Designing a minibinder against ribonuclease VapC

The target is the bacterial ribonuclease VapC: MTVFADSNVLVYAASGRPADAAKAVRARQIVREEKVVISFQVLQEFYANAVHPRKLALTRAQAAAYCRAWLAFPVAPLGAGTFVRTLETAMRYRISHWDAAILAAALESGCRIVYSEDLNHGQDYGGVRVENPFRSS

The starting design is a 64-residue minibinder with three helices: MTEKEKLYALLEEALRKVIEEMWKKHGGDPNAAVLEIAEEYGVYSGYLLFFVARYIVELERASQ

In silico complex, binder last:
């Protein structure tokens, strides 16, 4: 299945933190099993969390190595049209600019599902459904 | 374990020695090691390159 991954999926996949262990297993399964699409914003958010001392606490070189691996996945293009769709999405659904940018990138990539912990699980945003893959069963 | 899971486990195990050699070769530059593994061994799978990056980070933390 082809899915768009928000940055928290990549962060959990890379996490060695004991508190993240269950979510890390699930995130690694997603990256292994699914056809994952990401965006430039997802990469930038991943890098920021990767080097953050209270998050993954990686060196710049380690975070760059992960990003080089993530670049082997399709990266949604960024253009003026994507930005306009972001503005429209944020106003229509009354969500943050950054959340709307994730949804706009997913739409323009032809994805119908976004995996994210932070967006409203089960919400449809103009033909893109958000699913939180980390919900407990 | 599924056949796909068995295959990935075999590929990961085969890559460990290559990763260790490339990590040593590049003197602790994980970015250069990932790039060379991709080019020299034809590893272009996002998941497998992610595994390469993750194993290098584990090696570096174990050496600290």
């Amino acid at each position: 299945m082809t899915v768009f991954a928000d940055s928290n999926v990549l962060v959990y996949a890379a996490s060695g933190r004991p508190a993240d262990a269950a979510k890390a297993v699930r995130a690694r399964q997603i990256v292994r099993e699914e056809k994952v699409v990401i965006s430039f914003q997802v990469l930038q958010e991943f890098y920021a969390n990767a080097v953050h001392p209270r998050k993954l606490a990686l060196t710049r070189a380690q975070a760059a190595a992960y990003c080089r691996a993530w670049l082997a996945f399709p990266v949604a293009p960024l253009g003026a049209g994507t930005f306009v769709r972001t503005l429209e999405t944020a106003m229509r659904y009354r969500i943050s600019h950054w959340d709307a940018a994730i949804l706009a990138a997913a739409l323009e990539s032809g994805c119908r599902i976004v995996y994210s912990e932070d967006l409203n699980h089960g919400q449809d945003y103009g033909g893109v459904r958000v699913e939180n893959p980390f919900r407990s069963s | 374990m599924t056949e796909k899971e068995k295959l990935y486990a075999l590929l990961e195990e085969a890559l460990r020695k290559v990763i260790e050699e490339m990590w040593k070769k590049h003197g602790g530059d994980p970015n250069a090691a990932v790039l060379e593994i991709a080019e020299e061994y034809g590893v272009y799978s996002g998941y497998l390159l992610f595994f390469v990056a993750r194993y290098i980070v584990e090696l570096e933390r174990a050496s600290q």

The site is mostly helical. On one side lie the target's A13, R28, V31, R32 and E33. On the other, a target loop carrying L56, A57 and L58 leads into an alanine-rich helix bearing Q62, Y66, R68 and W70, followed by F73. Nothing here is measured: every structure and outcome is a computed prediction. Each candidate is made from the best design so far and compared with it, and a numbered "position" always belongs to the binder.

1. What comes of N to H at position 31, L to S at position 49 and R to N at position 61? The asparagine grazes target A61, A64, A65 and R68, the leucine rests on target A69, and the arginine hydrogen-bonds to the target backbone at L56 and A57. The candidate is inferior by the score and is dropped. The histidine bonds to target R68 and the serine still meets A69, while position 61 trades its backbone bonds for one to target Q62. Losing that hold on the loop may be the cost, though the edits cannot be separated.

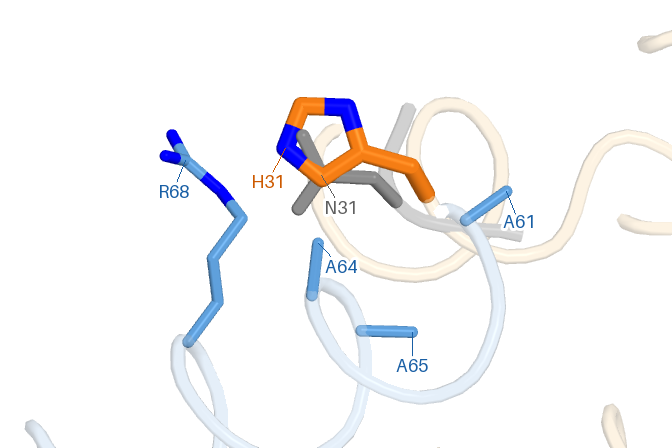
N to H at position 31 beside target A61, A64, A65 and R68, with the old side chain gray, the new one orange and target residues blue. Dashes in these pictures mark polar contacts in a single prediction; some don't hold up in repeat predictions, and the text doesn't count them.

2. How does E to K at position 60 fare, where the glutamate hydrogen-bonds to target Q62? By the score it is inferior, so glutamate stays. The lysine only brushes Q62, probably because it cannot accept a hydrogen bond from the amide as a carboxylate can.

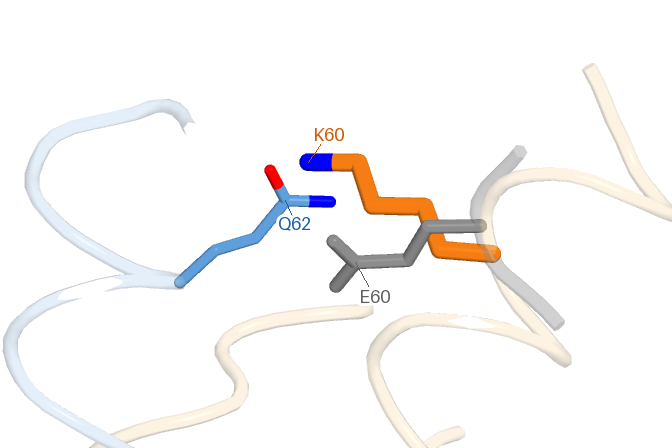
E to K at position 60, with target Q62.

3. What follows from P to F at position 30, Y to D at position 47 and R to D at position 54? On the target, the proline touches A61 and Q62, the tyrosine V31 and R32, and the arginine R28 and Y66. This candidate is far inferior by the score and is discarded. It cannot be placed reliably on the target, perhaps because short, charged aspartates cannot cover the surface that two large side chains of helix 3 do.

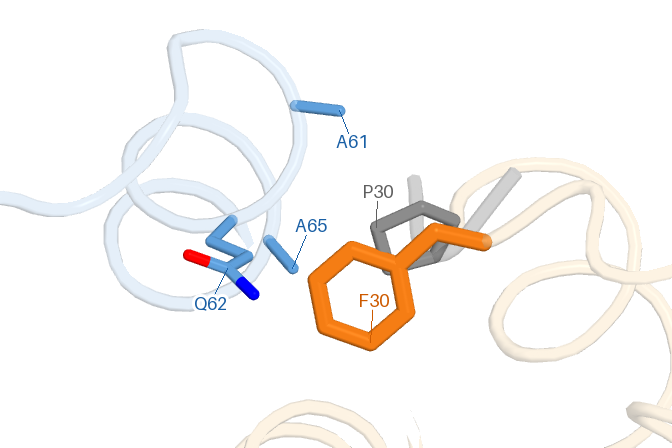
P to F at position 30, with target A61, Q62 and A65.

4. What about E to K at position 5, Y to E at position 47 and L to I at position 49? The glutamate, in helix 1, forms a salt bridge with target R32, the tyrosine lies against target V31 and R32, and the leucine meets target A69. The result is far inferior by the score, and the starting design stands. No dependable binding arrangement emerges. Plausibly, reversing a charge and removing a ring deprives target R32 of two partners at once.

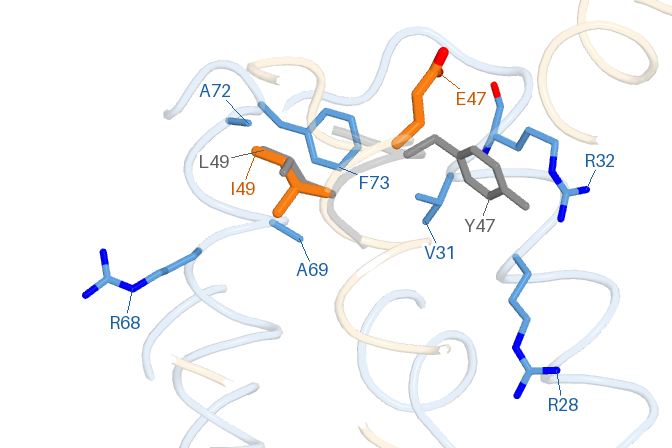
Y to E at position 47 and L to I at position 49, with target R28, V31, R32, R68, A69, A72 and F73.

5. Does K to H at position 4 matter, given that the lysine leans on target E33? The two designs are about level by the score, and lysine stays. The histidine touches target R32 and E33 and hydrogen-bonds to the backbone of R32, but these contacts apparently add little.

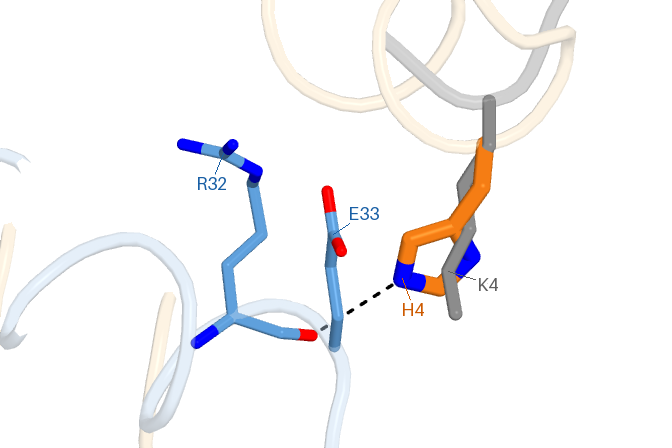
K to H at position 4, with target R32 and E33.

6. And K to A at position 4, which shortens that same neighbor of target E33? The score is essentially unchanged, and the edit is not kept. Alanine makes no lasting target contact, which suggests that the interface depends little on this position.

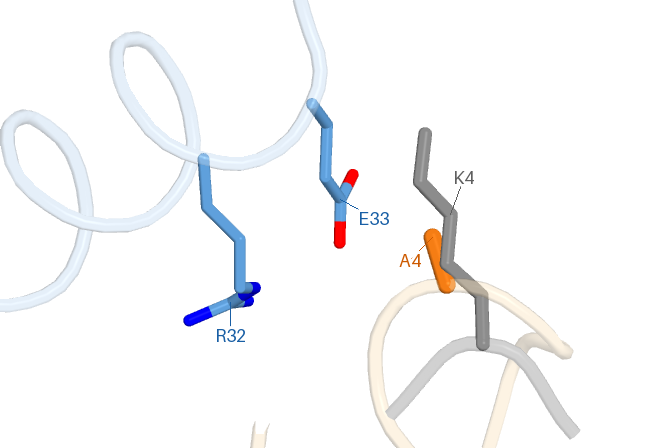
K to A at position 4, with target R32 and E33.

7. What does G to A at position 46 do, where the glycine in helix 3 just skims target A69, A72 and F73? The candidate is superior by the score and becomes the best design so far. The added methyl group settles against target A72 and F73. It likely fills a small nonpolar gap, and alanine also favors a helix more than glycine does.

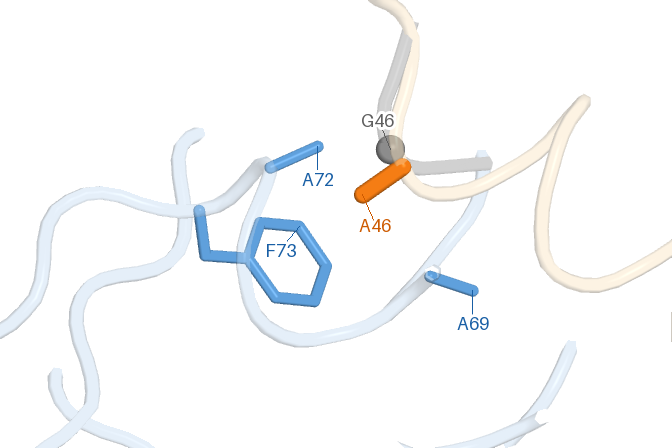
G to A at position 46, with target A69, A72 and F73.

8. How do L to A at position 11, L to R at position 35 and V to T at position 57 fare together? The first leucine has no stable target contact, the second lies against target R68, and the valine meets target Q62 and Y66. By the score the trio is superior, and all three edits carry forward. The alanine stays clear of the target, the arginine lies along R68 despite their shared charge, and the threonine only grazes target L58, Q62 and Y66. These contacts do not explain the gain.

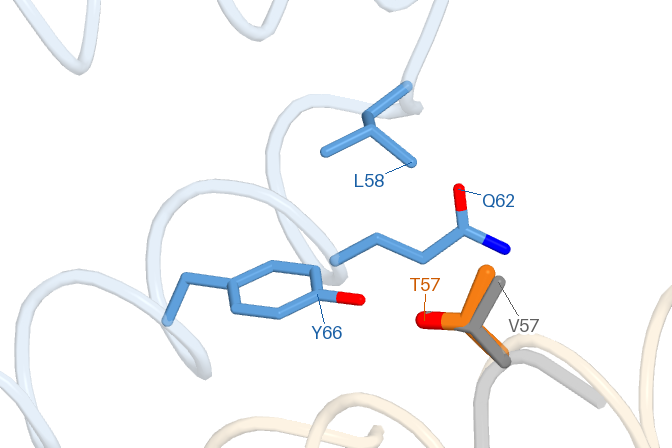
V to T at position 57, with target L58, Q62 and Y66.

9. What happens with K to G at position 25, A to V at position 53 and R to N at position 54? The lysine has no regular target partner, the alanine sits on target A65 and Y66, and the arginine touches target Y66 and the similarly charged R28. The candidate is inferior by the score and is set aside. The valine keeps the alanine's partners, while the asparagine hydrogen-bonds to Y66 but leaves R28, and contacts along binder helix 2 shift. Losing R28 may matter, as may putting glycine in a helix.

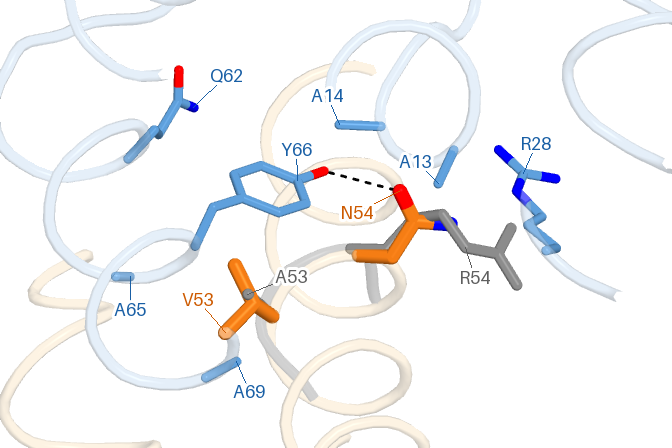
R to N at position 54 and A to V at position 53, with target A13, A14, R28, Q62, A65, Y66 and A69.

10. What does R to N at position 54 do alone, replacing the arginine that lies against target R28 and Y66? It is far inferior by the score, so arginine remains. The asparagine touches and hydrogen-bonds to Y66 but no longer reaches R28. The long side chain's packing seems to outweigh any repulsion between the two positive charges.

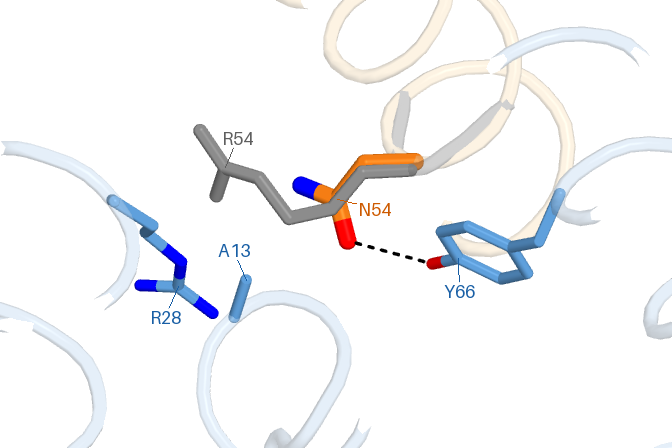
R to N at position 54, with target A13, R28 and Y66.

11. Where do Y to W at position 47, L to T at position 49 and F to Y at position 50 lead? The tyrosine covers target V31 and R32, the leucine target A69, and the phenylalanine sits among target A13, A14, R28, Y66 and W70. Far inferior by the score, the candidate is dropped. Its placement on the target is uncertain. The enlarged rings may not fit, or threonine may weaken helix 3.

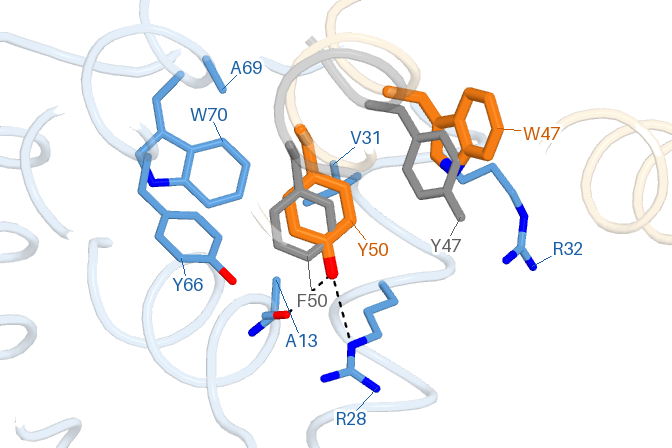
F to Y at position 50 and Y to W at position 47, with target A13, R28, V31, R32, Y66, A69 and W70.

12. What of L to K at position 10, F to S at position 50 and T to V at position 57? The leucine has no lasting target contact, the phenylalanine occupies the pocket beside target Y66 and W70, and the threonine skims target L58, Q62 and Y66. This candidate is superior by the score and becomes the best design so far. The lysine stays off the target, the serine still touches Y66 and W70, and the restored valine presses on L58 and Q62. Binder Y47 now reaches target R28, so a smaller residue at position 50 may let helix 3 settle differently, though no single edit can take the credit.

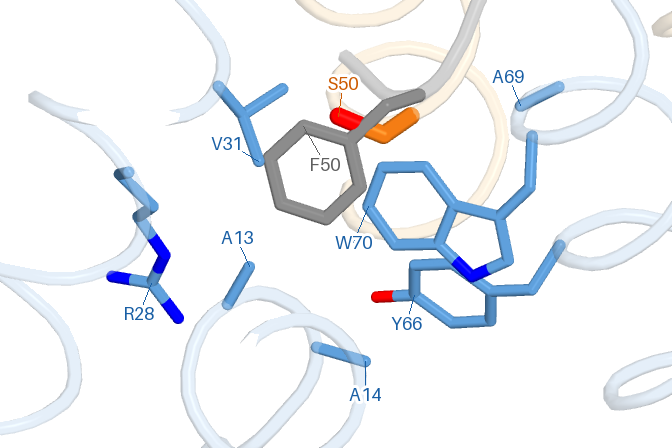
F to S at position 50, with target A13, A14, R28, V31, Y66, A69 and W70.

13. How does the design respond to A to N at position 9, V to A at position 34 and R to N at position 54? The original alanine has no steady target partner, the valine rests on target A65 and R68, and the arginine on target R28. By the score it is far inferior, and nothing is kept. Position 9 remains out of contact, position 34 only brushes A65, and position 54 bonds to target Y66, which binder S50 no longer touches. Lost packing on two helices is a likely cause.

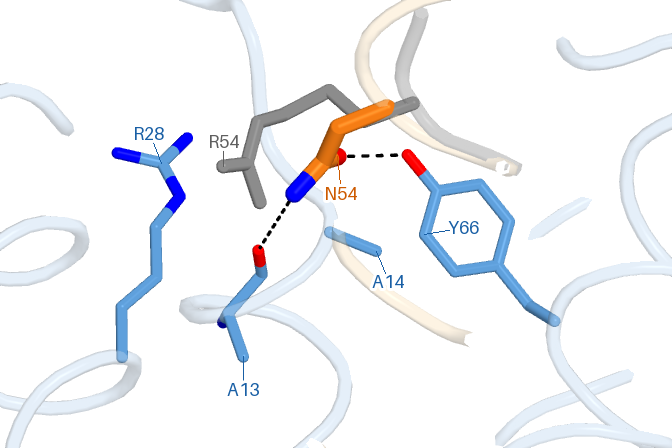
R to N at position 54, with target A13, A14, R28 and Y66.

14. With serine now at position 50, what does R to N at position 54 do by itself, where the arginine leans on target R28? The candidate is inferior by the score, and arginine stays. The asparagine again bonds to target Y66, while binder S50 loses Y66 and binder R61 loses its bond to the backbone of target L56. The new bond apparently cannot repay these losses and that of R28.

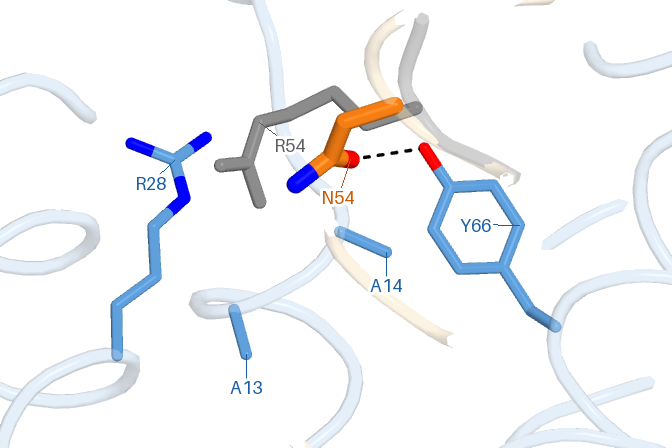
R to N at position 54, shown among target A13, A14, R28 and Y66.

15. What results from R to K at position 35, A to E at position 46 and Y to M at position 47? On the target, the arginine touches R68, the alanine F73, and the tyrosine R28, V31 and R32. The combination is far inferior by the score and is discarded. With no trustworthy pose to inspect, the suspects are a charge pushed against nonpolar F73 and the loss of the tyrosine ring.

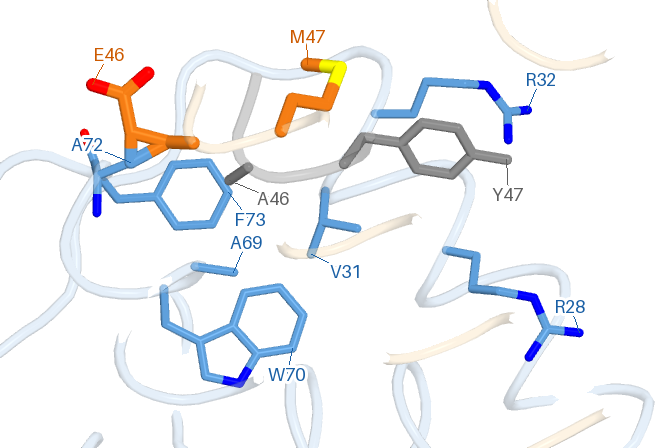
A to E at position 46 and Y to M at position 47, with target R28, V31, R32, A69, W70, A72 and F73.

16. How about L to R at position 49, S to M at position 50 and E to H at position 60? The leucine meets target A69, the serine target Y66 and W70, and the glutamate bonds to target Q62. Inferior by the score, this candidate goes no further. The arginine adds target A72 and the methionine adds target A13, R28 and V31, but the histidine hardly reaches Q62 and binder R61 releases target L56. The extra packing seems not to make up for the lost hydrogen bonds.

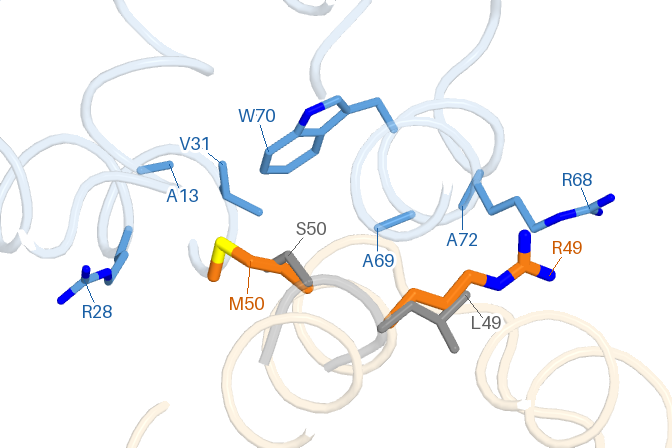
S to M at position 50 and L to R at position 49, with target A13, R28, V31, R68, A69, W70 and A72.

17. What is the effect of E to Q at position 5, N to H at position 31 and S to T at position 50? The glutamate pairs with target R32, the asparagine touches target A64 and bonds to R68, and the serine meets target Y66 and W70. The candidate is inferior by the score and is not adopted. The glutamine touches R32 without a salt bridge, the histidine rests on target A64 and A65 without bonding to R68, and binder R61 loses target L56. These losses probably outweigh gains such as the threonine's contact with target A69 and a salt bridge from binder E39 to target R68.

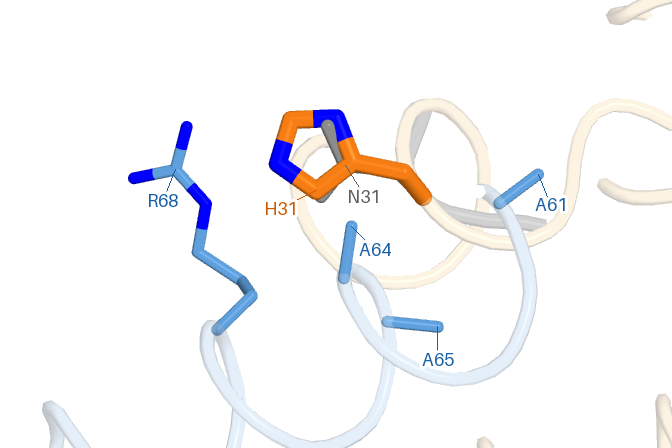
N to H at position 31, with target A61, A64, A65 and R68.

18. What do Y to Q at position 47, L to F at position 49 and V to L at position 57 bring? The tyrosine spans target R28, V31 and R32, the leucine touches target A69, and the valine target L58 and Q62. By the score the result is far inferior, so the edits are dropped. No convincing pose is found, as with every candidate that replaces binder Y47. That points to the tyrosine, although it is never edited alone.

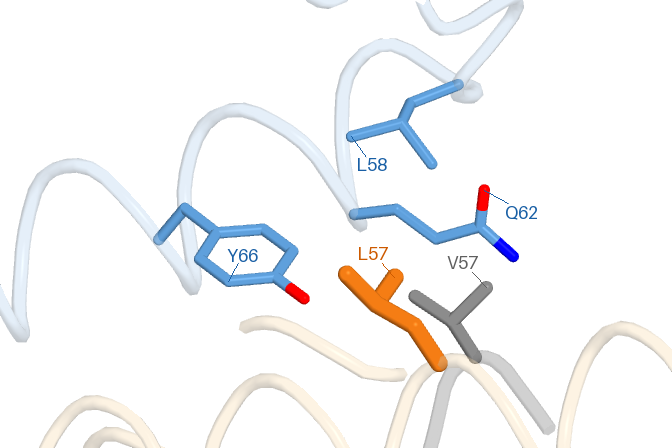
V to L at position 57, laid onto the earlier design's pose, with target L58, Q62 and Y66.

19. How do E to D at position 5, Y to S at position 44 and R to N at position 54 turn out? The glutamate pairs with target R32, the tyrosine, in a loop, grazes target A72, and the arginine lies on target R28. This candidate is far inferior by the score and is set aside. The aspartate keeps the salt bridge, the serine skims target V31 and R32, and the asparagine exchanges R28 for target Y66. That exchange likely contributes, along with binder P30 losing target A61 and Q62 and binder N31 losing its bond to target R68.

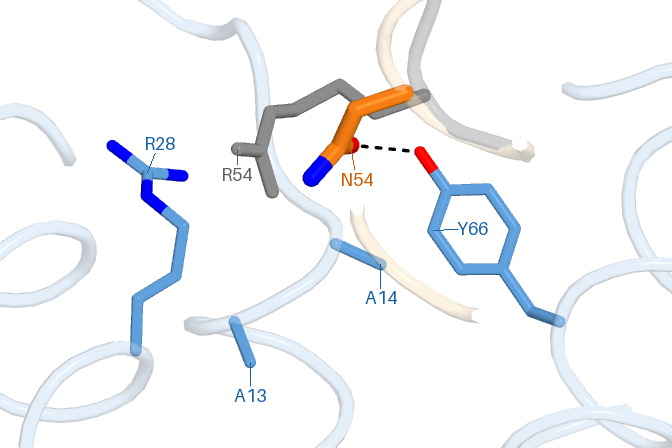
R to N at position 54, near target A13, A14, R28 and Y66.

The best design overall is candidate 12, far superior to the start by the score: MTEKEKLYAKAEEALRKVIEEMWKKHGGDPNAAVREIAEEYGVYSAYLLSFVARYIVELERASQ

It carries L to K at position 10, L to A at position 11, L to R at position 35, G to A at position 46 and F to S at position 50, and its interface is predicted with confidence.

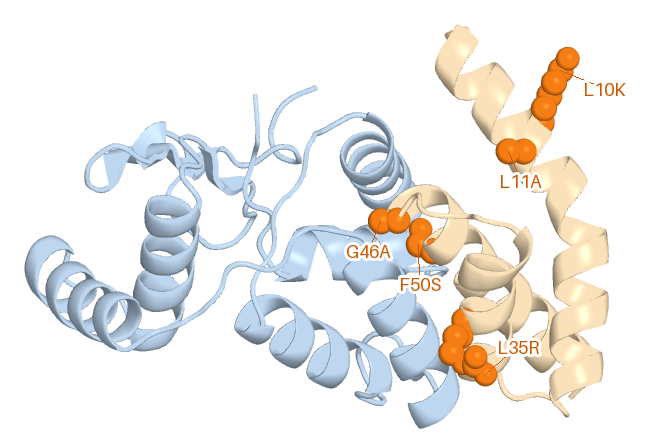
The final complex, with the target pale blue, the binder pale orange and side chains that differ from the start as orange spheres.

The predictions favor a binder whose helix 3 carries the interface. The clearest evidence, from single edits, supports alanine at position 46 against target F73, a long arginine at position 54 along target R28, and glutamate at position 60 bonding to target Q62. Grouped edits suggest keeping tyrosine at position 47 across target R28, V31 and R32, leucine at position 49 on target A69, and arginine at position 61 for the backbone of target L56. A small serine suffices at position 50, at least alongside valine at position 57.

Around that helix, the favored design keeps an acid at position 5 for target R32, and proline, asparagine and valine at positions 30, 31 and 34 against the target's alanine-rich helix, while position 4 is tolerant. The predictions argue against shortening position 54 to asparagine or reversing the charge at position 60, and less directly against replacing the tyrosine at position 47 or putting a charge at position 46. On this surface, neither adding contacts nor separating like charges guarantees better predicted binding.